# Minibinder mutations against an Apea-like HEPN domain-containing protein

Target, from Pseudomonadota: MVTFSNFRTLDPETADLAHELVENAGRQRSSFMSFISLWMGFNGWMESVTGADHDAAMITAIAENRRATDAYERLMHDDDFQRRVLAFSQLWPVLNVRDVRQKLGRDAFWAQERDELFDRCRREGVKMQPLGWTQGDVPTWPQLLRVIYCVRCNLFHGAKSPQHGRDRDLVRRSDRILRLFIERSGCFEWTD

Starting binder: MSDKIEINRRFVKSIARNMEEFLEIIDFSDLDEDDKKDILEFLKKIFKRLKKASKKEEKKEEEE

Folding the sequences together gives this model.
């Protein structure tokens, strides 16, 4: 059960920390530093409003939440937000790096070209987000949120891999889109 | 009041957990040393604020 008012009951000093984390993200030169700060603020908000025990449960609760979905859909009427989400989706699906390493080995990202790696991942049942993604579809809120979470889980993967530029692009886009969602939806201010 | 204390505790715990995970990831990252230093100094600042928040919650709990 999601209770948005829970976040509004934080002590002033604790609430200030959440807002500072989001504001600090906007001041960072590095997308990694920005996304780390942003994610901590957002994850704290999700923990407060969901009461879930772990990240996956928090993500599911927010992905399935009607108000969060409605806020996303409203933002998708804005041309700039829509363009950013659609451009981000051109990089989908995103492989779960830990699962690639567990199922295909630590050297899998260097062993073959991306298309062949993707085919191996599908055959071996490697986790990826979104599930069943079709290029050209309009991303849904659950798809977007789960991809951003996957990017968070994949953080700090190697600069020397053939996927380095793509991984940096995924972080940069996740950071910008999530920040716009938090700021424009006003989700930290929601009440029940 | 106990619900408010629990909500504050959950938030603080969430930040601490994420920070511990990021510290582990940073050690194995490809970031240059100056960027690692900047991130670590930022996280240290956040940690001090989390400790202050935790002590306030302990005092409120004892008073209740």

All structures and binding outcomes here were computed rather than measured.

## Step 1: I7Y

Variant I7Y showed a loss in predicted affinity, so the starting binder remained the incumbent. Ile7, in the binder's first helix, had packed against target Asn6. Tyrosine kept that contact and added a hydrogen bond, leaving the loss unexplained.

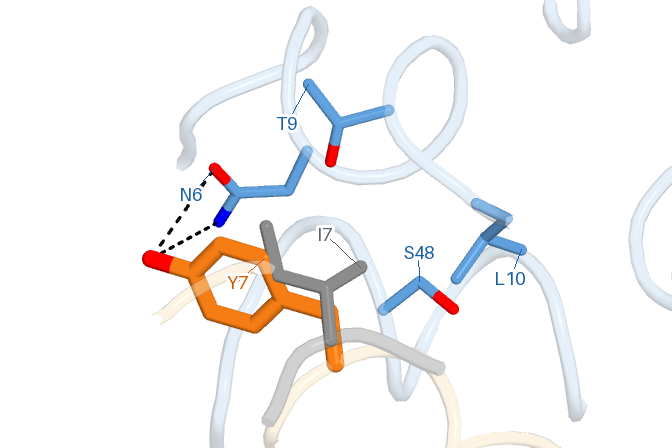
I7Y beside target Asn6 and Thr9, with the old side chain gray, the new one orange and target residues blue. Throughout, dashed lines are the polar contacts of just the one model drawn; only those that persist from model to model count as bonds in the text.

## Step 2: R10K + E21Y

R10K + E21Y left predicted binding as it was and was not kept. Lys10 still hydrogen-bonded to the backbone of target Gly51, and traded packing on Glu47 for a salt bridge with Asp53. Tyr21 removed a negative charge near target Asp55 but gave up a salt bridge with Arg152, instead packing against it and bonding to the Cys153 backbone. These exchanges may have balanced out.

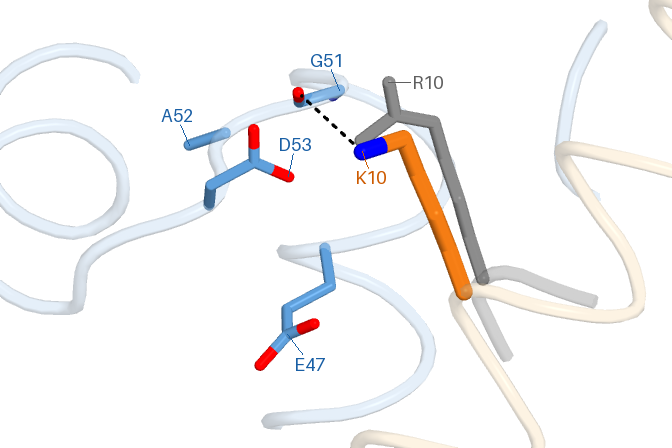
R10K with target Glu47, Gly51 and Asp53.

## Step 3: I7N + F22Y

I7N + F22Y had no clear effect on modelled binding and was dropped. Asn7 added hydrogen bonds to target Asn6 and Thr9. Tyr22 stayed against target Ile36 and Met40, exchanging Arg152 and Leu155 for Phe156. This largely nonpolar patch appeared to accept either aromatic ring.

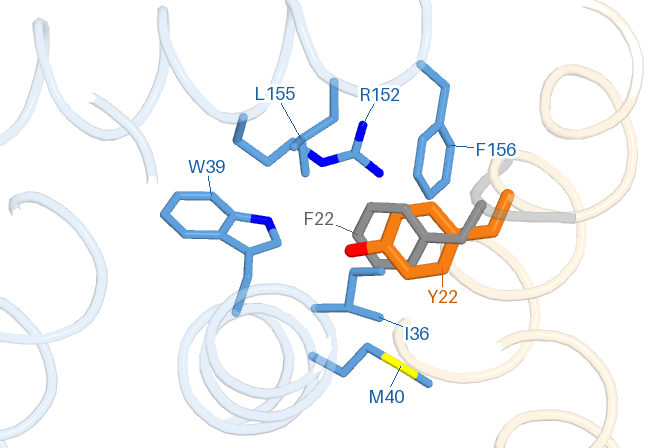
F22Y among target Ile36, Met40, Arg152 and Phe156.

## Step 4: I39F + I46L

With I39F + I46L, the predicted complex seemed just as tightly bound, and the incumbent stayed. In the binder's second helix, Phe39 reached beyond target Met33 to Gln28, Ile36 and Ser37, while Leu46 touched Leu21 as isoleucine had. The broader packing brought no net benefit.

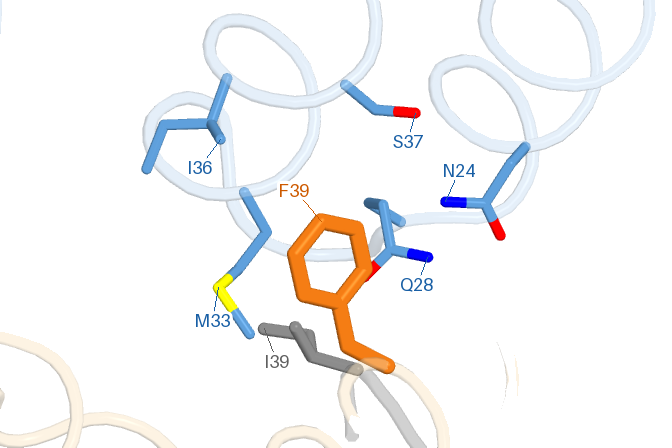
I39F near target Gln28, Met33, Ile36 and Ser37, with the old binder laid onto the new pose.

## Step 5: R10E + I39V

Variant R10E + I39V showed no real change in computed affinity and was set aside. Glu10 lost arginine's contacts with target Glu47 and Gly51 and put a like charge near Glu47. Val39 still packed on target Met33. Tolerance of a charge reversal suggested that binder Arg10 contributed little.

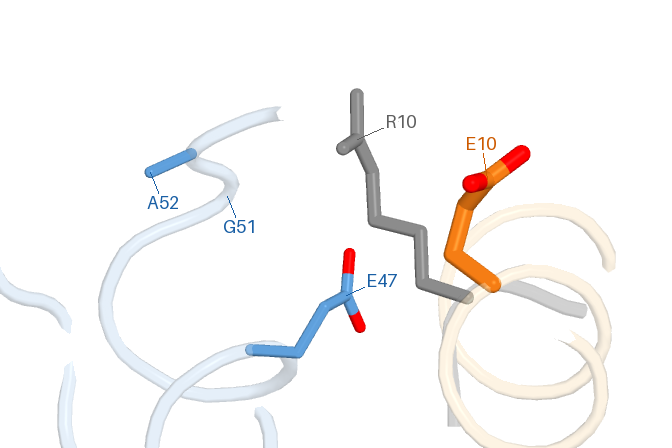
R10E near target Glu47, Gly51 and Ala52.

## Step 6: S14T

S14T strengthened predicted binding and became the incumbent. Ser14, in the first helix, had hydrogen-bonded to target Asn43 and rested against Glu47; threonine packed against both without that bond. Elsewhere, binder Phe22 reached target Phe156, and binder Arg17 lost its salt bridge with Glu47. The extra methyl group may have filled the space beside Asn43 more snugly.

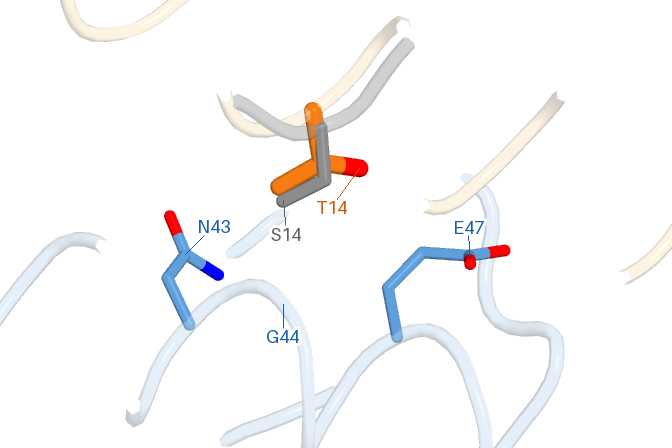
S14T against target Asn43, Gly44 and Glu47.

## Step 7: F11N + I15S

F11N + I15S weakened modelled binding and was discarded. Phe11 had lain against target Leu10, Thr14, Ala18 and Gly44. Asparagine lost Ala18, though it formed hydrogen bonds involving the backbone at Gly44 and Glu47. Ser15 only grazed target Met40, which isoleucine had packed against. Reduced hydrophobic burial was the likely cost, but neither mutation was tested alone.

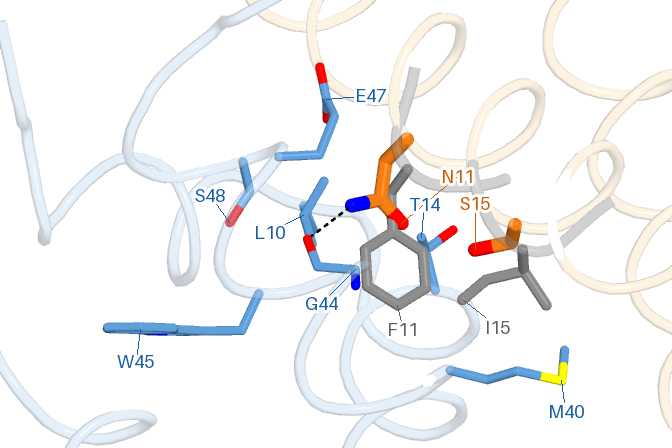
F11N + I15S near target Leu10, Thr14, Met40 and Gly44.

## Step 8: N18Y + F22Q

With N18Y + F22Q, the predicted complex seemed more loosely bound, so the incumbent stood. Tyr18 replaced hydrogen bonds to target Trp39, Asn43 and Arg152 with packing on Ile36, Trp39, Met40 and Arg152. Gln22 lost the ring's contacts with Ile36 and Met40 and merely brushed Arg152, Leu155 and Phe156. Losing the polar bonds, the aromatic packing or both could have been responsible.

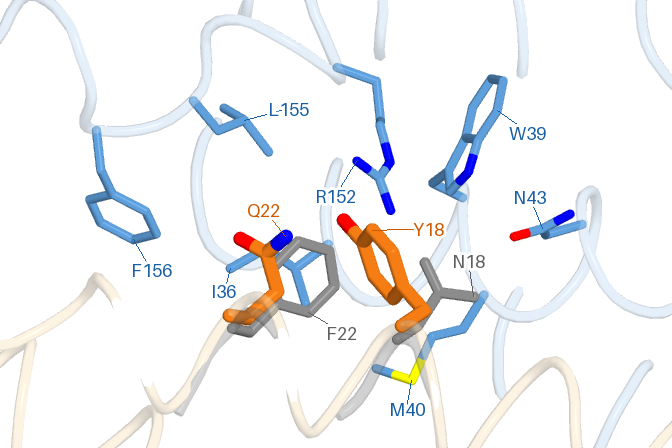
N18Y + F22Q among target Ile36, Trp39, Met40, Asn43 and Arg152.

## Step 9: K56R

Variant K56R gave about the same predicted affinity and was not retained. Arg56, late in the second helix, still packed against target Glu13 but lacked lysine's salt bridge. That pairing at the edge of the interface seemed dispensable.

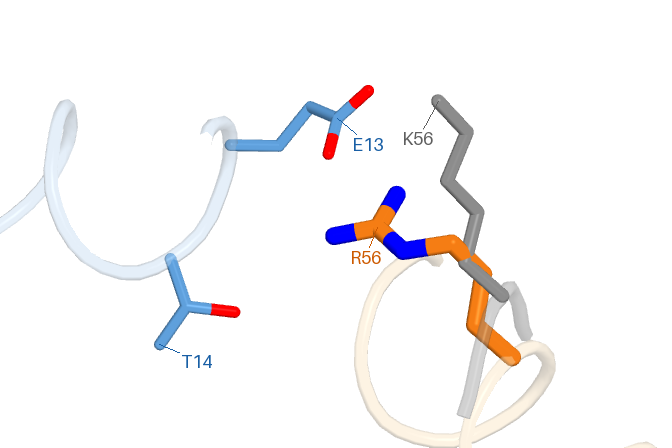
K56R beside target Glu13 and Thr14.

## Step 10: V12L + I25E

V12L + I25E strengthened computed binding and became the incumbent. Val12 had hardly reached target Thr14, whereas the longer leucine packed against it. Glu25 kept isoleucine's contact with target Phe156 and added a salt bridge with Arg152, which lost its hydrogen bond to binder Asn18. Closer packing and complementary charge were both plausible contributors.

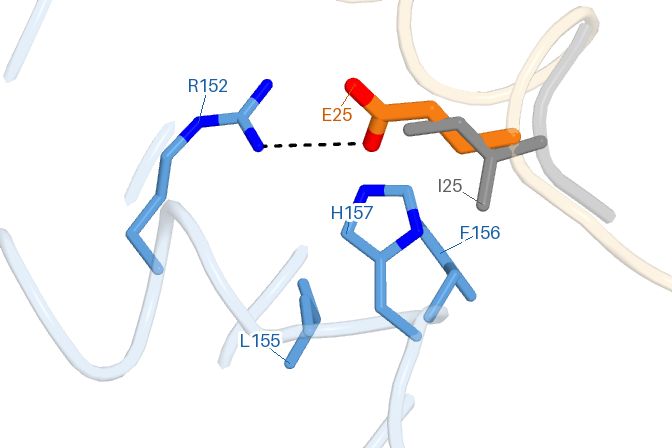
I25E beside target Arg152 and Phe156.

## Step 11: T14Q + K60E

T14Q + K60E made no clear difference to predicted binding and was dropped. Gln14 still packed on target Asn43 and Glu47, lost Gly44 and hydrogen-bonded to Asn43 and Asp55. Binder Arg17 lost its salt bridge with Asp55, perhaps offsetting the new bonds. Glu60 turned a salt bridge with target Asp11 into a like-charge encounter.

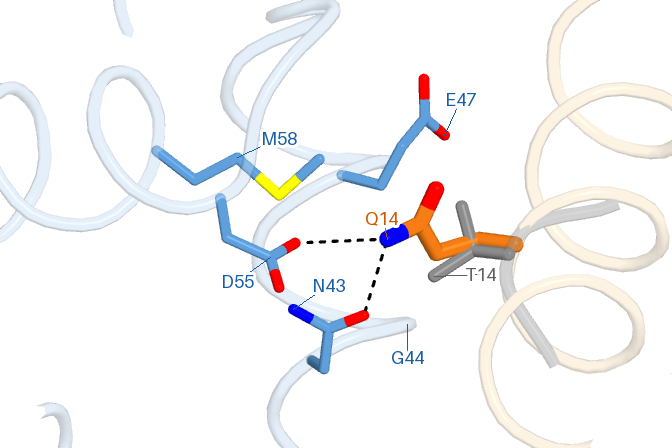
T14Q with target Asn43, Glu47 and Asp55.

## Step 12: K60E

With K60E alone, the modelled complex seemed just as tightly bound, and the incumbent stayed. The salt bridge with target Asp11 again gave way to neighboring negative charges, which water may have screened so near the binder's end. By inference, T14Q in step 11 had also been roughly neutral.

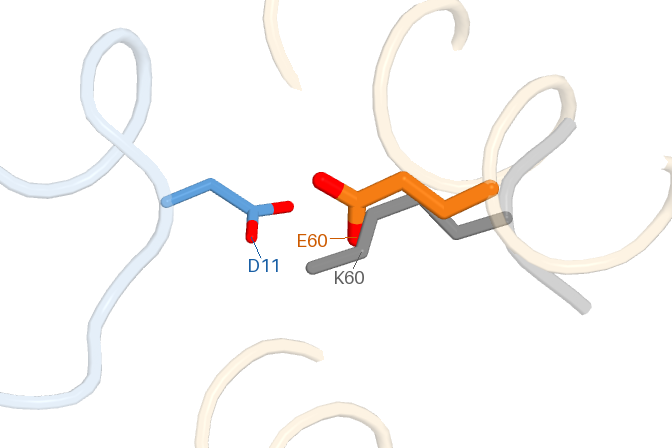
K60E near target Asp11.

## Step 13: L12S + S29Y

Variant L12S + S29Y lost predicted affinity and was discarded. Ser12 made no lasting target contact where leucine had packed on Thr14, and binder Asn8 lost its bond to Asp11 and its packing on Thr14. In the binder's loop, Ser29 had only skimmed target Lys160, while tyrosine packed on Phe32 and Ala159. The result fit a useful role for Leu12, although the bulky tyrosine could also have been at fault.

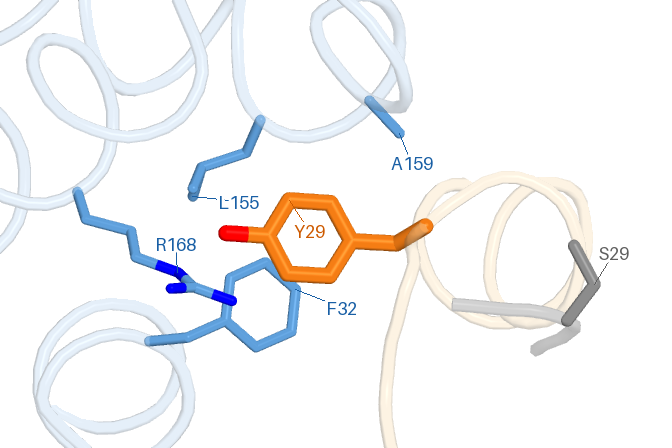
S29Y near target Phe32 and Ala159, with the old binder laid onto the new pose.

## Step 14: I26M + A53L

I26M + A53L strengthened predicted binding and became the incumbent. Met26 packed on target Phe156 as isoleucine had, and binder Ser29 and Leu31 now touched that ring too. In the second helix, Ala53 had contacted only target Glu13, whereas leucine also reached Leu17. Better hydrophobic coverage at either end of the interface could have explained the gain.

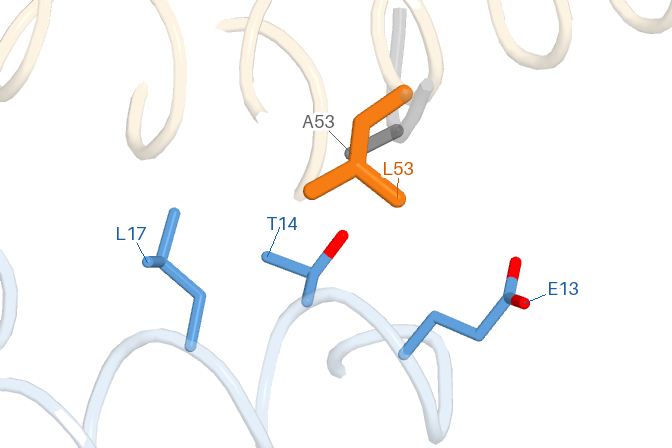
A53L against target Glu13 and Leu17.

## Step 15: N8S + K37R

N8S + K37R had no clear effect on computed binding and was not kept. Ser8 retained the hydrogen bond to the backbone of target Asp11, but lost asparagine's bond to Thr14 and its packing on Leu10, Asp11 and Thr14. Neither lysine nor arginine at binder position 37 held a target contact.

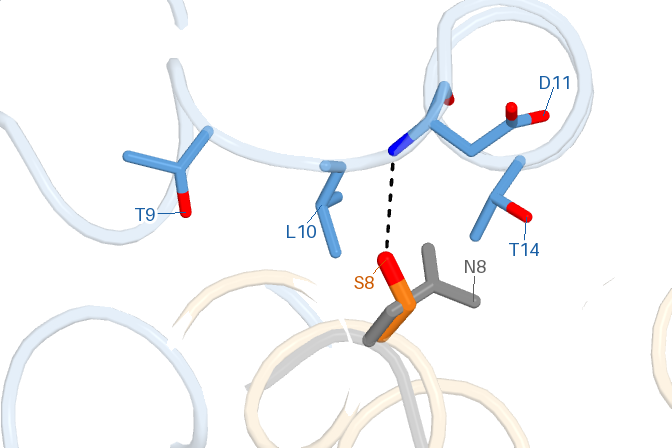
N8S near target Leu10, Asp11 and Thr14.

## Step 16: N8S + D35R

With N8S + D35R, the predicted complex seemed as tightly bound as the incumbent, which stayed. Ser8 again kept only the bond to target Asp11. Binder Asp35 had made no consistent contact, and arginine reached target Phe32 without evident benefit.

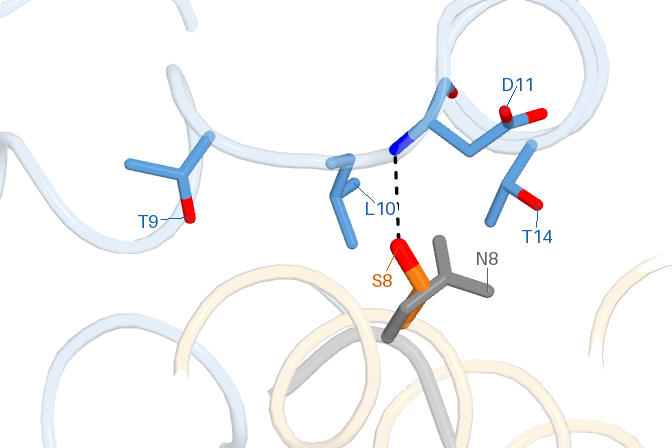
N8S beside target Thr9, Leu10, Asp11 and Thr14.

## Step 17: N8S + F42L

Variant N8S + F42L showed no real change in predicted affinity and was set aside. Ser8 behaved as before. Leu42 kept target Met33 and exchanged Ser37 and Met40 for Ile36, while binder Ile46 picked up Met40, possibly compensating. The repeated ties suggested that the additional contacts of binder Asn8 mattered little.

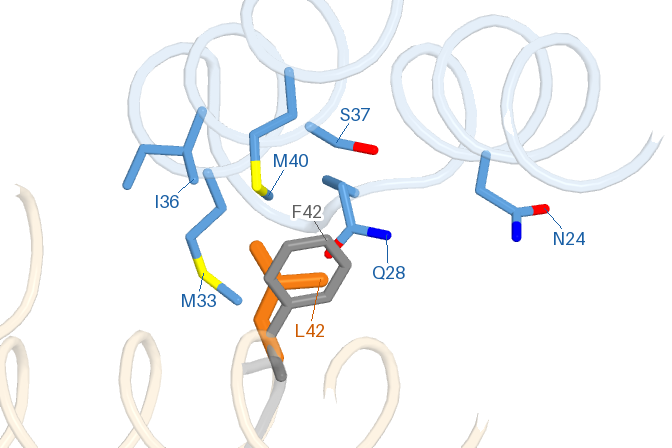
F42L near target Met33, Ile36, Ser37 and Met40.

## Step 18: K4L

K4L left modelled binding as it was and was not adopted. Near the binder's N-terminus, both side chains packed on target Thr9. Lysine had no salt bridge in the incumbent, so its charge probably added little.

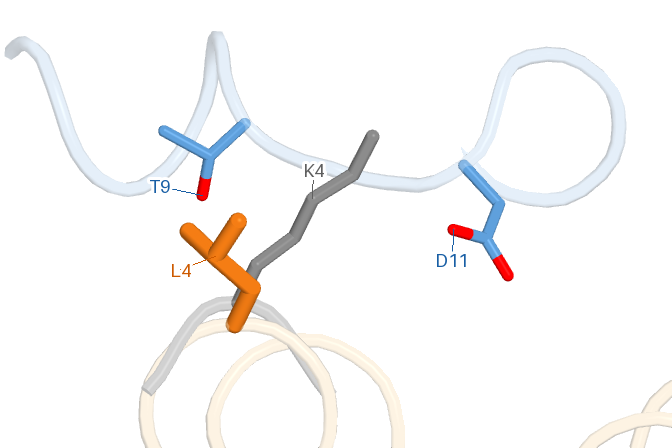
K4L beside target Thr9 and Asp11.

## The best design

The incumbent from step 14 was best overall, carrying V12L + S14T + I25E + I26M + A53L. Its predicted binding was far better than the starting binder's, and its interface was modelled with confidence.

Final binder: MSDKIEINRRFLKTIARNMEEFLEEMDFSDLDEDDKKDILEFLKKIFKRLKKLSKKEEKKEEEE

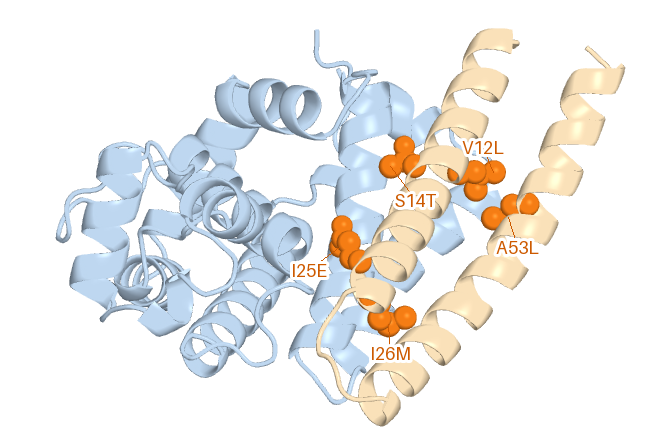
The final complex, with the target pale blue, the binder pale orange and side chains that differ from the start as orange spheres.

## What the predictions favored

The predictions favored a hydrophobic core along the binder's first helix: Phe11 against target Phe7, Leu10 and Ala18, Ile15 against Met40, and an aromatic residue at 22 against Ile36, Met40 and Phe156. Within it, binder Asn18 supplied hydrogen bonds to target Trp39 and Asn43. Position 14 did better with threonine than serine, the only gain traced to one mutation, and glutamine seemed comparable.

Around that core, the favored binder had leucine at 12 against target Thr14, glutamate at 25 facing Arg152, methionine at 26 on Phe156 and leucine at 53 reaching Leu17. These arrived in pairs, so their individual shares remained unknown. Binder positions 39, 42 and 46 added packing and accepted other hydrophobic side chains, while charge changes at 4, 10 and 60 made little predicted difference.

The changes to avoid were tyrosine at binder position 7, small polar residues at 11 and 15 together, and the pairs N18Y + F22Q and L12S + S29Y. Extra hydrogen bonds alone did not reliably improve predicted binding, and each losing pair had swapped a packed hydrophobic side chain for a polar one.